Biochemist: This site mixes exposed arginines with aromatic and small aliphatic side chains, so a binder has to accommodate positive charge while covering nonpolar surface. The target is a methylated-DNA--[protein]-cysteine S-methyltransferase from an unclassified Synechococcus, possibly one domain of it, and the binder is an antibody Fv.

The target sequence is: MGSDTVRFLLRPCWLGWILLAATPRGILAITLGDQPGPLSEELCQRHPAAELAAADPELEGWLAQVLAAIDEPVPPPPLDLGGTPFRRRVWQELTLIPAGRTVSYAELARRLGEPRSVRAVAQACGANPIALAIPCHRVIGSDGSLRGYRWGLERKKALLEREAGRHGT

The starting Fv is: VH: QVQLQQSGAELMKPGASVKISCKSTGYSLTEYDTEWIKQRPGHGLEWIGEIQPGDGNINYNEKFKGKATFTADTSSNTAYMQLSSLTFEDSAVYYCARNNFHSADDDTYYWGQGTSVTVSS VL: DIVMTQSPSSLSASLGGRVTITCKASQDIDDMLGWYQHRPGKGPRLLIHYTNKRAPGIPSRFSGGGSGRDYSFNISNLEPEDIATYYCLQRYGGSTFGGGTKLEIK

Backbone model:
Amino acid sequence: MGSDTVRFLLRPCWLGWILLAATPRGILAITLGDQPGPLSEELCQRHPAAELAAADPELEGWLAQVLAAIDEPVPPPPLDLGGTPFRRRVWQELTLIPAGRTVSYAELARRLGEPRSVRAVAQACGANPIALAIPCHRVIGSDGSLRGYRWGLERKKALLEREAGRHGT
Amino acid sequence: QVQLQQSGAELMKPGASVKISCKSTGYSLTEYDTEWIKQRPGHGLEWIGEIQPGDGNINYNEKFKGKATFTADTSSNTAYMQLSSLTFEDSAVYYCARNNFHSADDDTYYWGQGTSVTVSS
Amino acid sequence: DIVMTQSPSSLSASLGGRVTITCKASQDIDDMLGWYQHRPGKGPRLLIHYTNKRAPGIPSRFSGGGSGRDYSFNISNLEPEDIATYYCLQRYGGSTFGGGTKLEIK
């Protein structure tokens, strides 16, 4: 098999624990949780040869960029997106939703030119491999409900509340 | 504990309308999709469409536009499908089912027991 | 609408044997395909979702595969309880069942 080396780091943050994993092409995963062990276990099930890189300046810089983007516009770090062609289209469209703004699942489907594929769009949001940098937390029900978030509705709520206060930063 | 309980069998005349109910327990109707499926003997399964009451999203199979109408009463946690202008071809068993709208995967694990509609003169 | 062409429409196999059922979509459906079992007197039952992921409690003798427009479903080590009609269902744009495959076991 010819896959690239996956490097990762773990840090505490205001959302609990955050794992960032990358290949030479960019970030392949960002995950969130209450404890660091389960995050690394999940990564290593998918990438058994993944290597902890606790002091890697490039990964530290990318993590800082991702976290800072919650409060202010910053350049996006490079991403190494897998997934199907449709999932990548959804994830790329998500990156266009600015912090402090939300869209409905139906509106996202319309932006993709797929207004009858709202279920498929929502499932792609649930399959998002890269928390924060692909901001699926910014997609909500048209009634304002949060619906779901791969890393927990409390984190989705906290992200949206912080982003809504962005004008005061 | 999750259950979808459908209304009972209906014997109808051509040209009439019928309303089938699907009462959900163990979850809020507004948090999931409710799907409707037709099973006509000799014709297999047909997806009629879906409703998300919390979002107001309704999606009909083109074949059933004008035939089927979905509504929901969130206070009773009940979804409804009305079939209008009944014909002999509408004789079937109709199922409701729950699916998780936001899941990365399809998880339609919960089905109603089915409602038999018979249209005869 | 996305048309699902399912083959064969019926088949017969021996206990302990293996069968393969296929579905072809009229367009790429991005792996958003499920397989359902419908036994006489029972409601439909999800077996496989997202092409190859088994639903909870489904034995490993049921499997799925494919991509793009072309999908397959396999049952190995056939048991009497497998007498049913099997359907594919696409979830990419709306939803569409295939025509079904009636399985008989002798």
């Amino acid at each position: 098999m010819g896959s690239d080396t996956v490097r990762f780091l773990l840090r505490p943050c205001w959302l609990g624990w955050i794992l960032l994993a990358a290949t030479p092409r960019g970030i392949l995963a960002i995950t969130l949780g209450d404890q660091p062990g389960p995050l690394s276990e999940e990564l290593c099930q998918r990438h058994p040869a993944a290597e902890l890189a606790a002091a890697d300046p490039e990964l530290e810089g990318w993590l800082a960029q991702v976290l800072a983007a919650i409060d202010e516009p910053v350049p996006p770090p490079p991403l190494d997106l897998g997934g199907t062609p449709f999932r990548r289209r959804v994830w790329q469209e998500l990156t266009l939703i600015p912090a402090g703004r939300t869209v409905s699942y139906a509106e996202l489907a319309r932006r993709l030119g797929e207004p009858r594929s709202v279920r498929a769009v929502a499932q792609a949001c649930g399959a998002n491999p890269i928390a924060l940098a692909i901001p699926c937390h910014r997609v909500i029900g048209s009634d304002g409900s949060l619906r779901g978030y791969r890393w927990g509705l409390e984190r989705k709520k906290a992200l949206l509340e912080r982003e809504a206060g962005r004008h005061g930063t | 504990q999750v259950q979808l309980q459908q209304s009972g069998a209906e014997l109808m005349k051509p040209g009439a309308s019928v309303k089938i109910s699907c009462k959900s327990t163990g979850y809020s109707l507004t948090e999931y999709d409710t799907e409707w499926i037709k099973q006509r003997p000799g014709h297999g399964l047909e997806w009629i469409g879906e409703i998300q009451p919390g979002d107001g999203n309704i999606n009909y199979n083109e074949k059933f536009k004008g035939k089927a109408t979905f509504t929901a009463d969130t206070s009773s946690n009940t979804a409804y499908m009305q079939l209008s202008s009944l014909t002999f071809e509408d004789s079937a068993v109709y199922y409701c089912a729950r699916n998780n709208f936001h899941s990365a995967d399809d998880d339609t694990y919960y089905w109603g027991q089915g409602t038999s509609v018979t249209v005869s003169s | 609408d996305i048309v699902m062409t399912q083959s064969p429409s019926s088949l017969s196999a021996s206990l302990g044997g293996r069968v393969t059922i296929t579905c072809k979509a009229s367009q790429d459906i991005d792996d958003m395909l499920g397989w359902y079992q419908h036994r006489p007197g029972k409601g439909p039952r999800l077996l496989i979702h997202y092409t190859n992921k088994r639903a909870p409690g489904i034995p490993s003798r049921f499997s799925g595969g494919g991509s793009g427009r072309d999908y397959s479903f396999n049952i190995s080590n056939l048991e009497p309880e497998d007498i049913a009609t099997y359907y594919c269902l696409q979830r990419y744009g709306g939803s569409t069942f295939g025509g079904g495959t009636k399985l008989e076991i002798k």

Structural biologist: Every structure and verdict here comes from computation, with no affinity measured. Numbering runs sequentially along each chain. Initially, heavy-chain D33, E35 and E50 form salt bridges with target R119, heavy-chain D55 pairs with target R147, and the light chain covers target F86 and R87.

Biochemist: What does light-chain M32→Y, in CDR-L1, do?

Structural biologist: It is far superior by the score and becomes the parent sequence. Methionine rests against target A120 alone. Tyrosine also reaches F86 and Q123, and hydrogen-bonds to R87 and the A120 backbone. A ring with a polar tip seems well suited to this mixed surface.

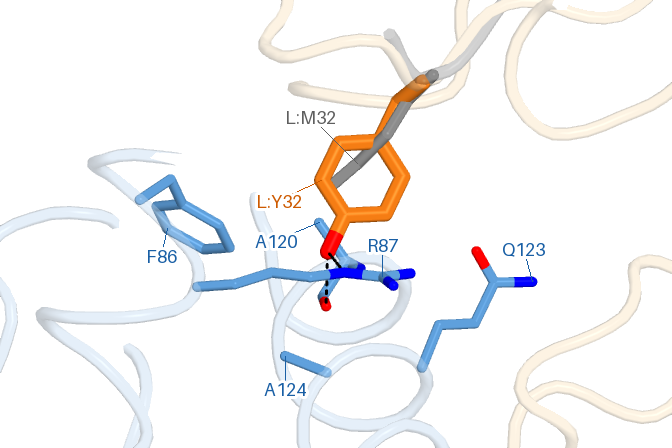
Light-chain M32→Y beside target F86, R87, A120 and Q123, with the old side chain gray, the new one orange and target residues blue. These views use one predicted model apiece and draw its polar contacts as dashes; only those that persist from model to model count as bonds in the text.

Biochemist: How about heavy-chain D33→E in CDR-H1 and F101→H in CDR-H3, with light-chain D30→S in CDR-L1?

Structural biologist: That variant is expected to hurt. E33 loses the salt bridge to target R119, H101 trades target Y105 and A122 for R119 and the Q123 backbone, and S30 lacks aspartate's hydrogen bonds to target T84 and F86. Any of these could contribute.

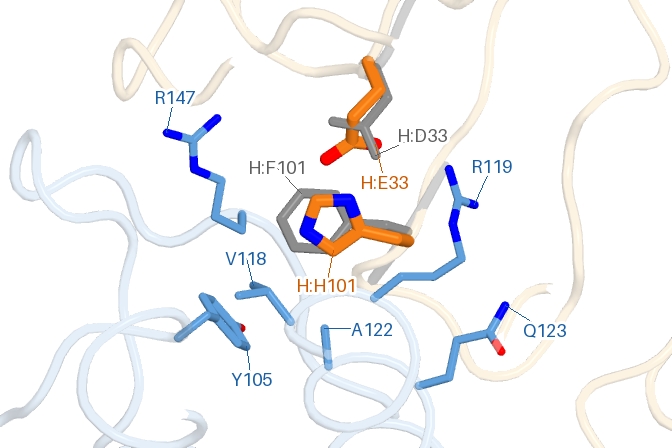
Heavy-chain F101→H and D33→E with target Y105, R119, A122 and Q123.

Biochemist: And heavy-chain D55→Y in CDR-H2 and D106→S in CDR-H3, plus light-chain S95→Y in CDR-L3?

Structural biologist: By the score, it is inferior. Y55 lies against target D143 and S145 but cannot form the salt bridge to R147, a plausible cost, although heavy-chain D33 picks that arginine up. Position 106 only grazes the target either way, and Y95 adds contact with target R119.

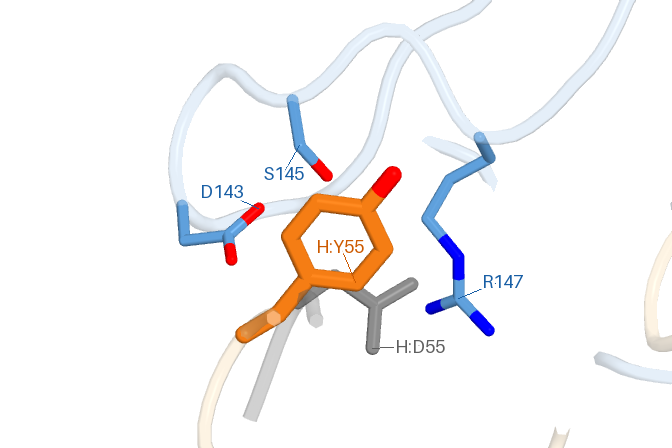
Heavy-chain D55→Y with target D143, S145 and R147, the old binder overlaid on the new pose.

Biochemist: What about heavy-chain S103→N and A104→G in CDR-H3, with light-chain Y92→T in CDR-L3?

Structural biologist: These are expected to hurt badly. The binder shifts position. T92 loses tyrosine's contact with target F86 and its hydrogen bonds to E114 and S117, while G104 withdraws from target A127. N103 gains a hydrogen bond to the target Y149 backbone, apparently too little compensation.

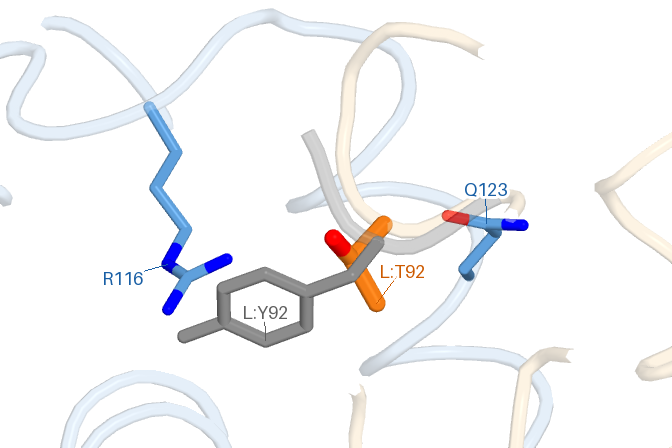
Light-chain Y92→T with target R116 and Q123, the old binder overlaid on the new pose.

Biochemist: What happens with heavy-chain D55→E alone?

Structural biologist: The score is essentially unchanged, so the parent sequence stays. The longer acid keeps the salt bridge to target R147 and touches G141, while heavy-chain E35 loses its bridge to target R119.

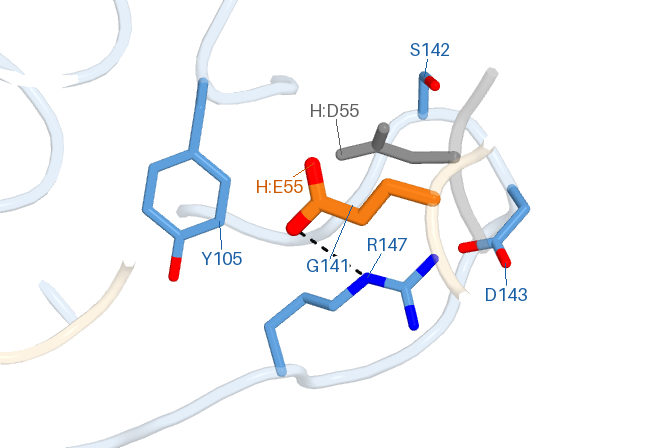
Heavy-chain D55→E with target G141, S142 and R147.

Biochemist: Suppose heavy-chain E50→T, in CDR-H2, joins light-chain Y32→L and the CDR-L3 replacement R91→H?

Structural biologist: The result is far inferior by the score. No reliable placement emerges, so the new contacts are unknown. The replacements remove an acid paired with target R119, an arginine lying against it, and tyrosine's hydrogen bonds to R87 and A120. Their effects cannot be separated.

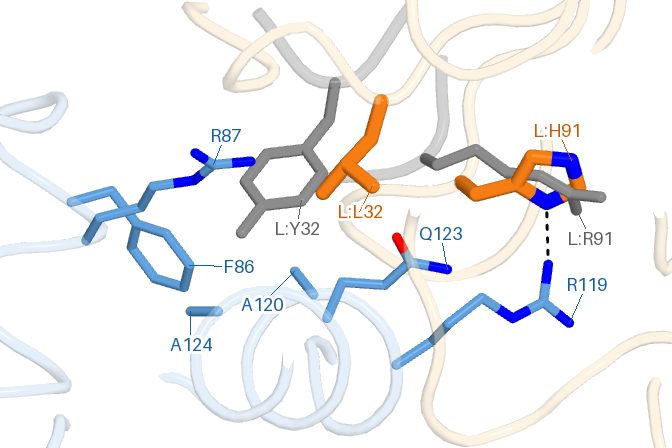
Light-chain Y32→L and R91→H with target F86, R87, R119 and A120.

Biochemist: And heavy-chain D55→E together with N57→Y, both in CDR-H2?

Structural biologist: This pair is expected to help and is carried forward. Y57 rests against target V118, which asparagine only brushes. E55 keeps target R147 and hydrogen-bonds to S142. Since D55→E alone is neutral, the tyrosine probably makes the difference, by covering nonpolar surface or helping to seat the glutamate.

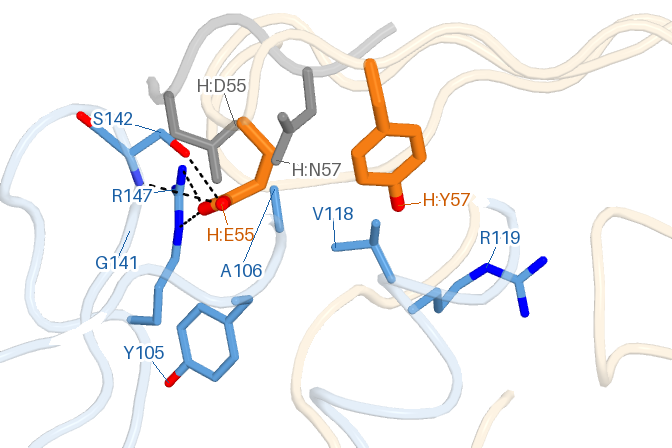
Heavy-chain D55→E and N57→Y with target V118, S142 and R147.

Biochemist: What does heavy-chain D33→W do?

Structural biologist: It leaves the score about level and is not kept. Tryptophan gives up the salt bridge to target R119 but lies against that arginine and V118, from which heavy-chain F101 withdraws. Nonpolar contact may offset the lost charge pairing.

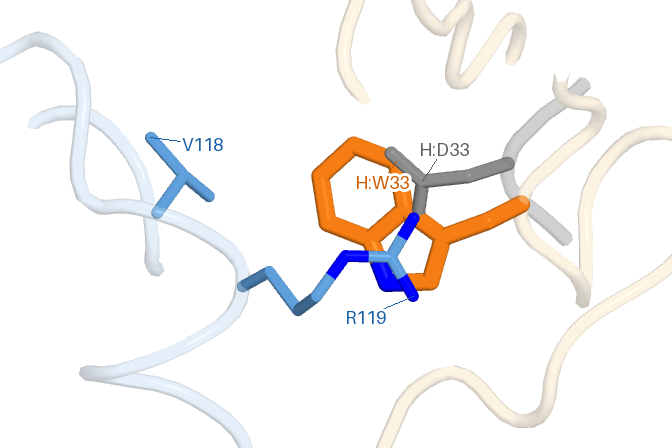
Heavy-chain D33→W with target V118 and R119.

Biochemist: And light-chain Y92→G?

Structural biologist: That is expected to hurt severely. The complex can no longer be modelled with confidence. Tyrosine covers target F86 and hydrogen-bonds to E114 and, through its backbone, S117. Glycine removes the side chain and may also loosen the loop.

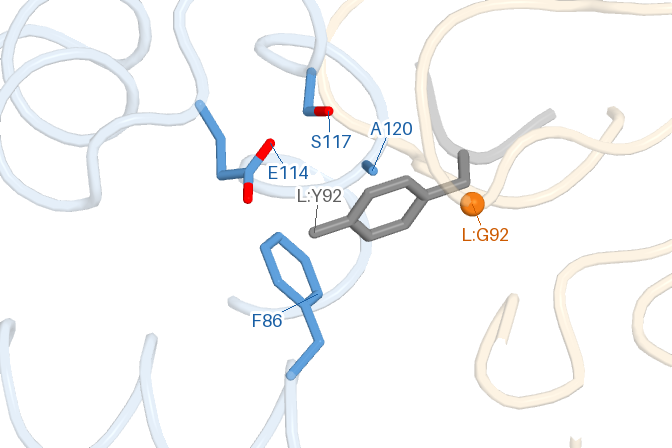
Light-chain Y92→G with target F86, E114 and S117, the variant overlaid on the earlier design's pose.

Biochemist: How does heavy-chain F101→H fare with light-chain D30→P?

Structural biologist: It is far inferior by the score. Phenylalanine touches target Y105, V118, R119, A122 and R147, whereas the smaller, more polar histidine keeps only V118. Proline stays against target F86 but loses the hydrogen bonds to it and T84. Both positions change again together, so the blame stays unassigned.

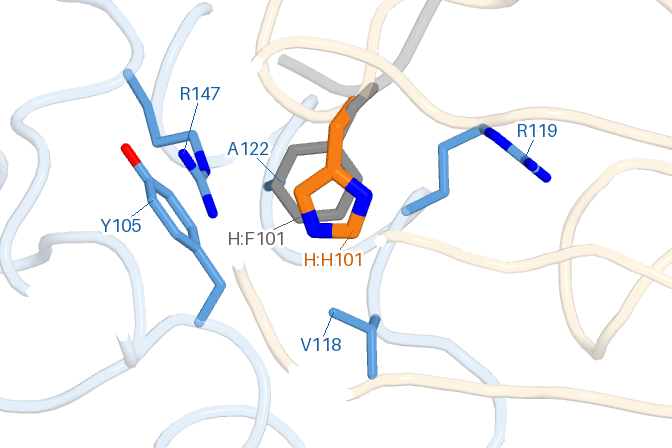
Heavy-chain F101→H with target Y105, V118, R119, A122 and R147.

Biochemist: What about heavy-chain Q52→I in CDR-H2 and F101→Y, with light-chain Y92→L?

Structural biologist: Superior by the score, this becomes the parent sequence. Y101 keeps target Y105, R119 and A122, adding a hydrogen bond to R147 and a backbone one to Q123. L92 retains target F86 and the S117 backbone interaction, suggesting that the E114 bond is dispensable. Position 52 stays peripheral. No single replacement can take the credit.

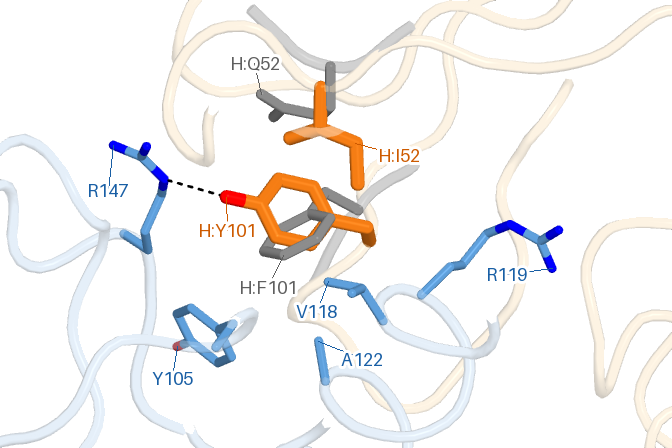
Heavy-chain F101→Y and Q52→I with target Y105, V118, R119, A122 and R147.

Biochemist: And heavy-chain Y57→A with light-chain Y32→W and L92→K?

Structural biologist: Together they are expected to hurt greatly. Alanine gives up target R116 and most contact with V118. Tryptophan still covers target F86 and A120 but lacks tyrosine's hydrogen bonds, and nearby light-chain D30 loses its own. K92 keeps leucine's contacts, though it brings positive charge to an arginine-rich surface.

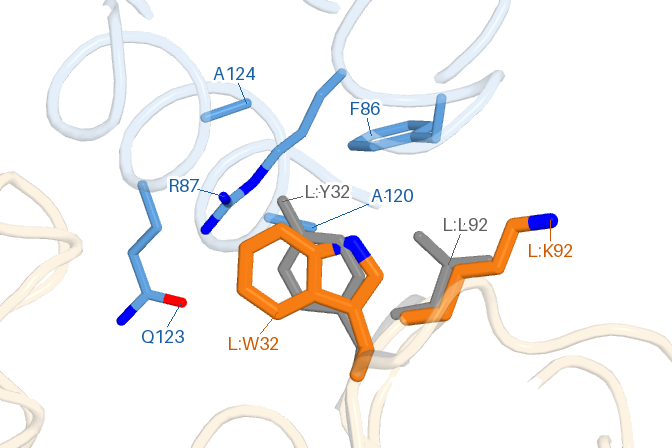
Light-chain Y32→W and L92→K with target F86, R87, A120 and Q123.

Biochemist: What of light-chain R91→W and L92→M?

Structural biologist: The score rates this variant inferior. M92 preserves leucine's contacts. W91 removes a positive charge beside target R119 and hydrogen-bonds to Q123, yet R119 loses its salt bridges to heavy-chain D33 and E50. The bulky ring may disturb how that arginine sits.

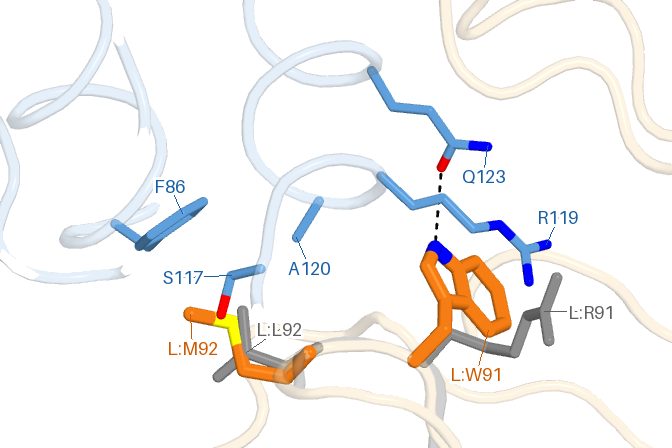
Light-chain L92→M and R91→W with target F86, S117, R119 and Q123.

Biochemist: And heavy-chain E50→R and Y101→R, with light-chain S95→G?

Structural biologist: This is expected to hurt a great deal. R50 puts like charge beside target R119, where a salt bridge was. R101 does the same beside target R147 and loses the ring's contacts. Position 95 has little contact to lose. Repulsion is a likely cause.

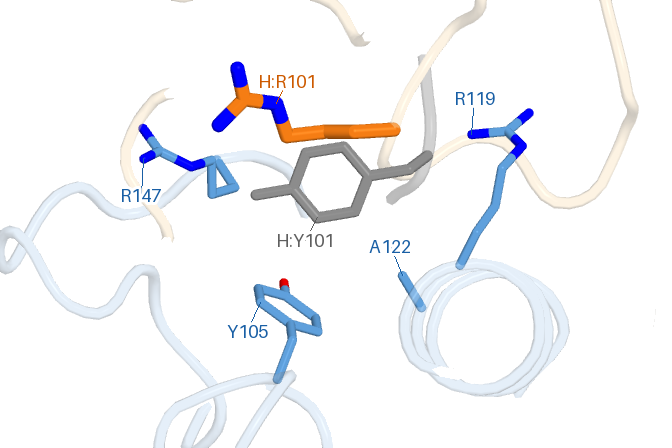
Heavy-chain Y101→R with target Y105, R119, A122 and R147.

Biochemist: What does light-chain G93→S, in CDR-L3, do?

Structural biologist: It makes no real difference to the score and is not kept. Both residues only skim target R116 and S117. Elsewhere, heavy-chain E62 gains a salt bridge to R116, while heavy-chain E55 loses its bridge to target R147.

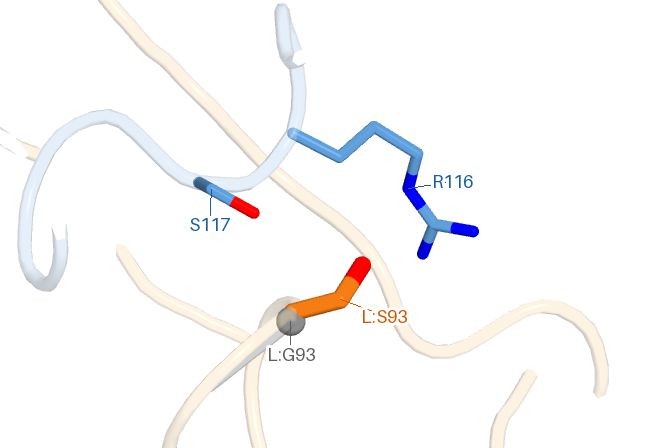
Light-chain G93→S with target R116 and S117.

Biochemist: Which design is best overall?

Structural biologist: The one carrying heavy-chain Q52→I, D55→E, N57→Y and F101→Y, with light-chain M32→Y and Y92→L. It is far superior to the start by the score, and its interface is predicted with confidence.

Its sequence is: VH: QVQLQQSGAELMKPGASVKISCKSTGYSLTEYDTEWIKQRPGHGLEWIGEIIPGEGYINYNEKFKGKATFTADTSSNTAYMQLSSLTFEDSAVYYCARNNYHSADDDTYYWGQGTSVTVSS VL: DIVMTQSPSSLSASLGGRVTITCKASQDIDDYLGWYQHRPGKGPRLLIHYTNKRAPGIPSRFSGGGSGRDYSFNISNLEPEDIATYYCLQRLGGSTFGGGTKLEIK

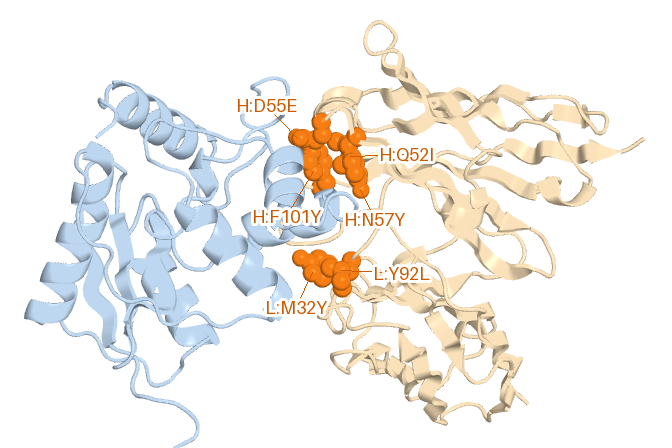
The whole final complex, with the target pale blue, the binder pale orange and side chains that differ from the start as orange spheres.

Biochemist: So what does this target want from a binder?

Structural biologist: The predictions favor acids facing its arginines: heavy-chain D33, E35 and E50 around target R119, though not every bridge is essential, and heavy-chain D55 or E55 near target R147. They favor tyrosine at light-chain 32, against target F86, R87 and A120, and at heavy-chain 57, against target R116 and V118. Heavy-chain 101 suits phenylalanine or tyrosine beside target Y105 and A122, and light-chain 92 suits tyrosine or leucine against target F86.

The clearest thing to avoid is glycine at light-chain 92. With less certainty, because those replacements come in groups, the predictions also disfavor arginine at heavy-chain 50 or 101, histidine at heavy-chain 101, tryptophan at light-chain 91, and losing the hydrogen bonds of light-chain D30 and Y32.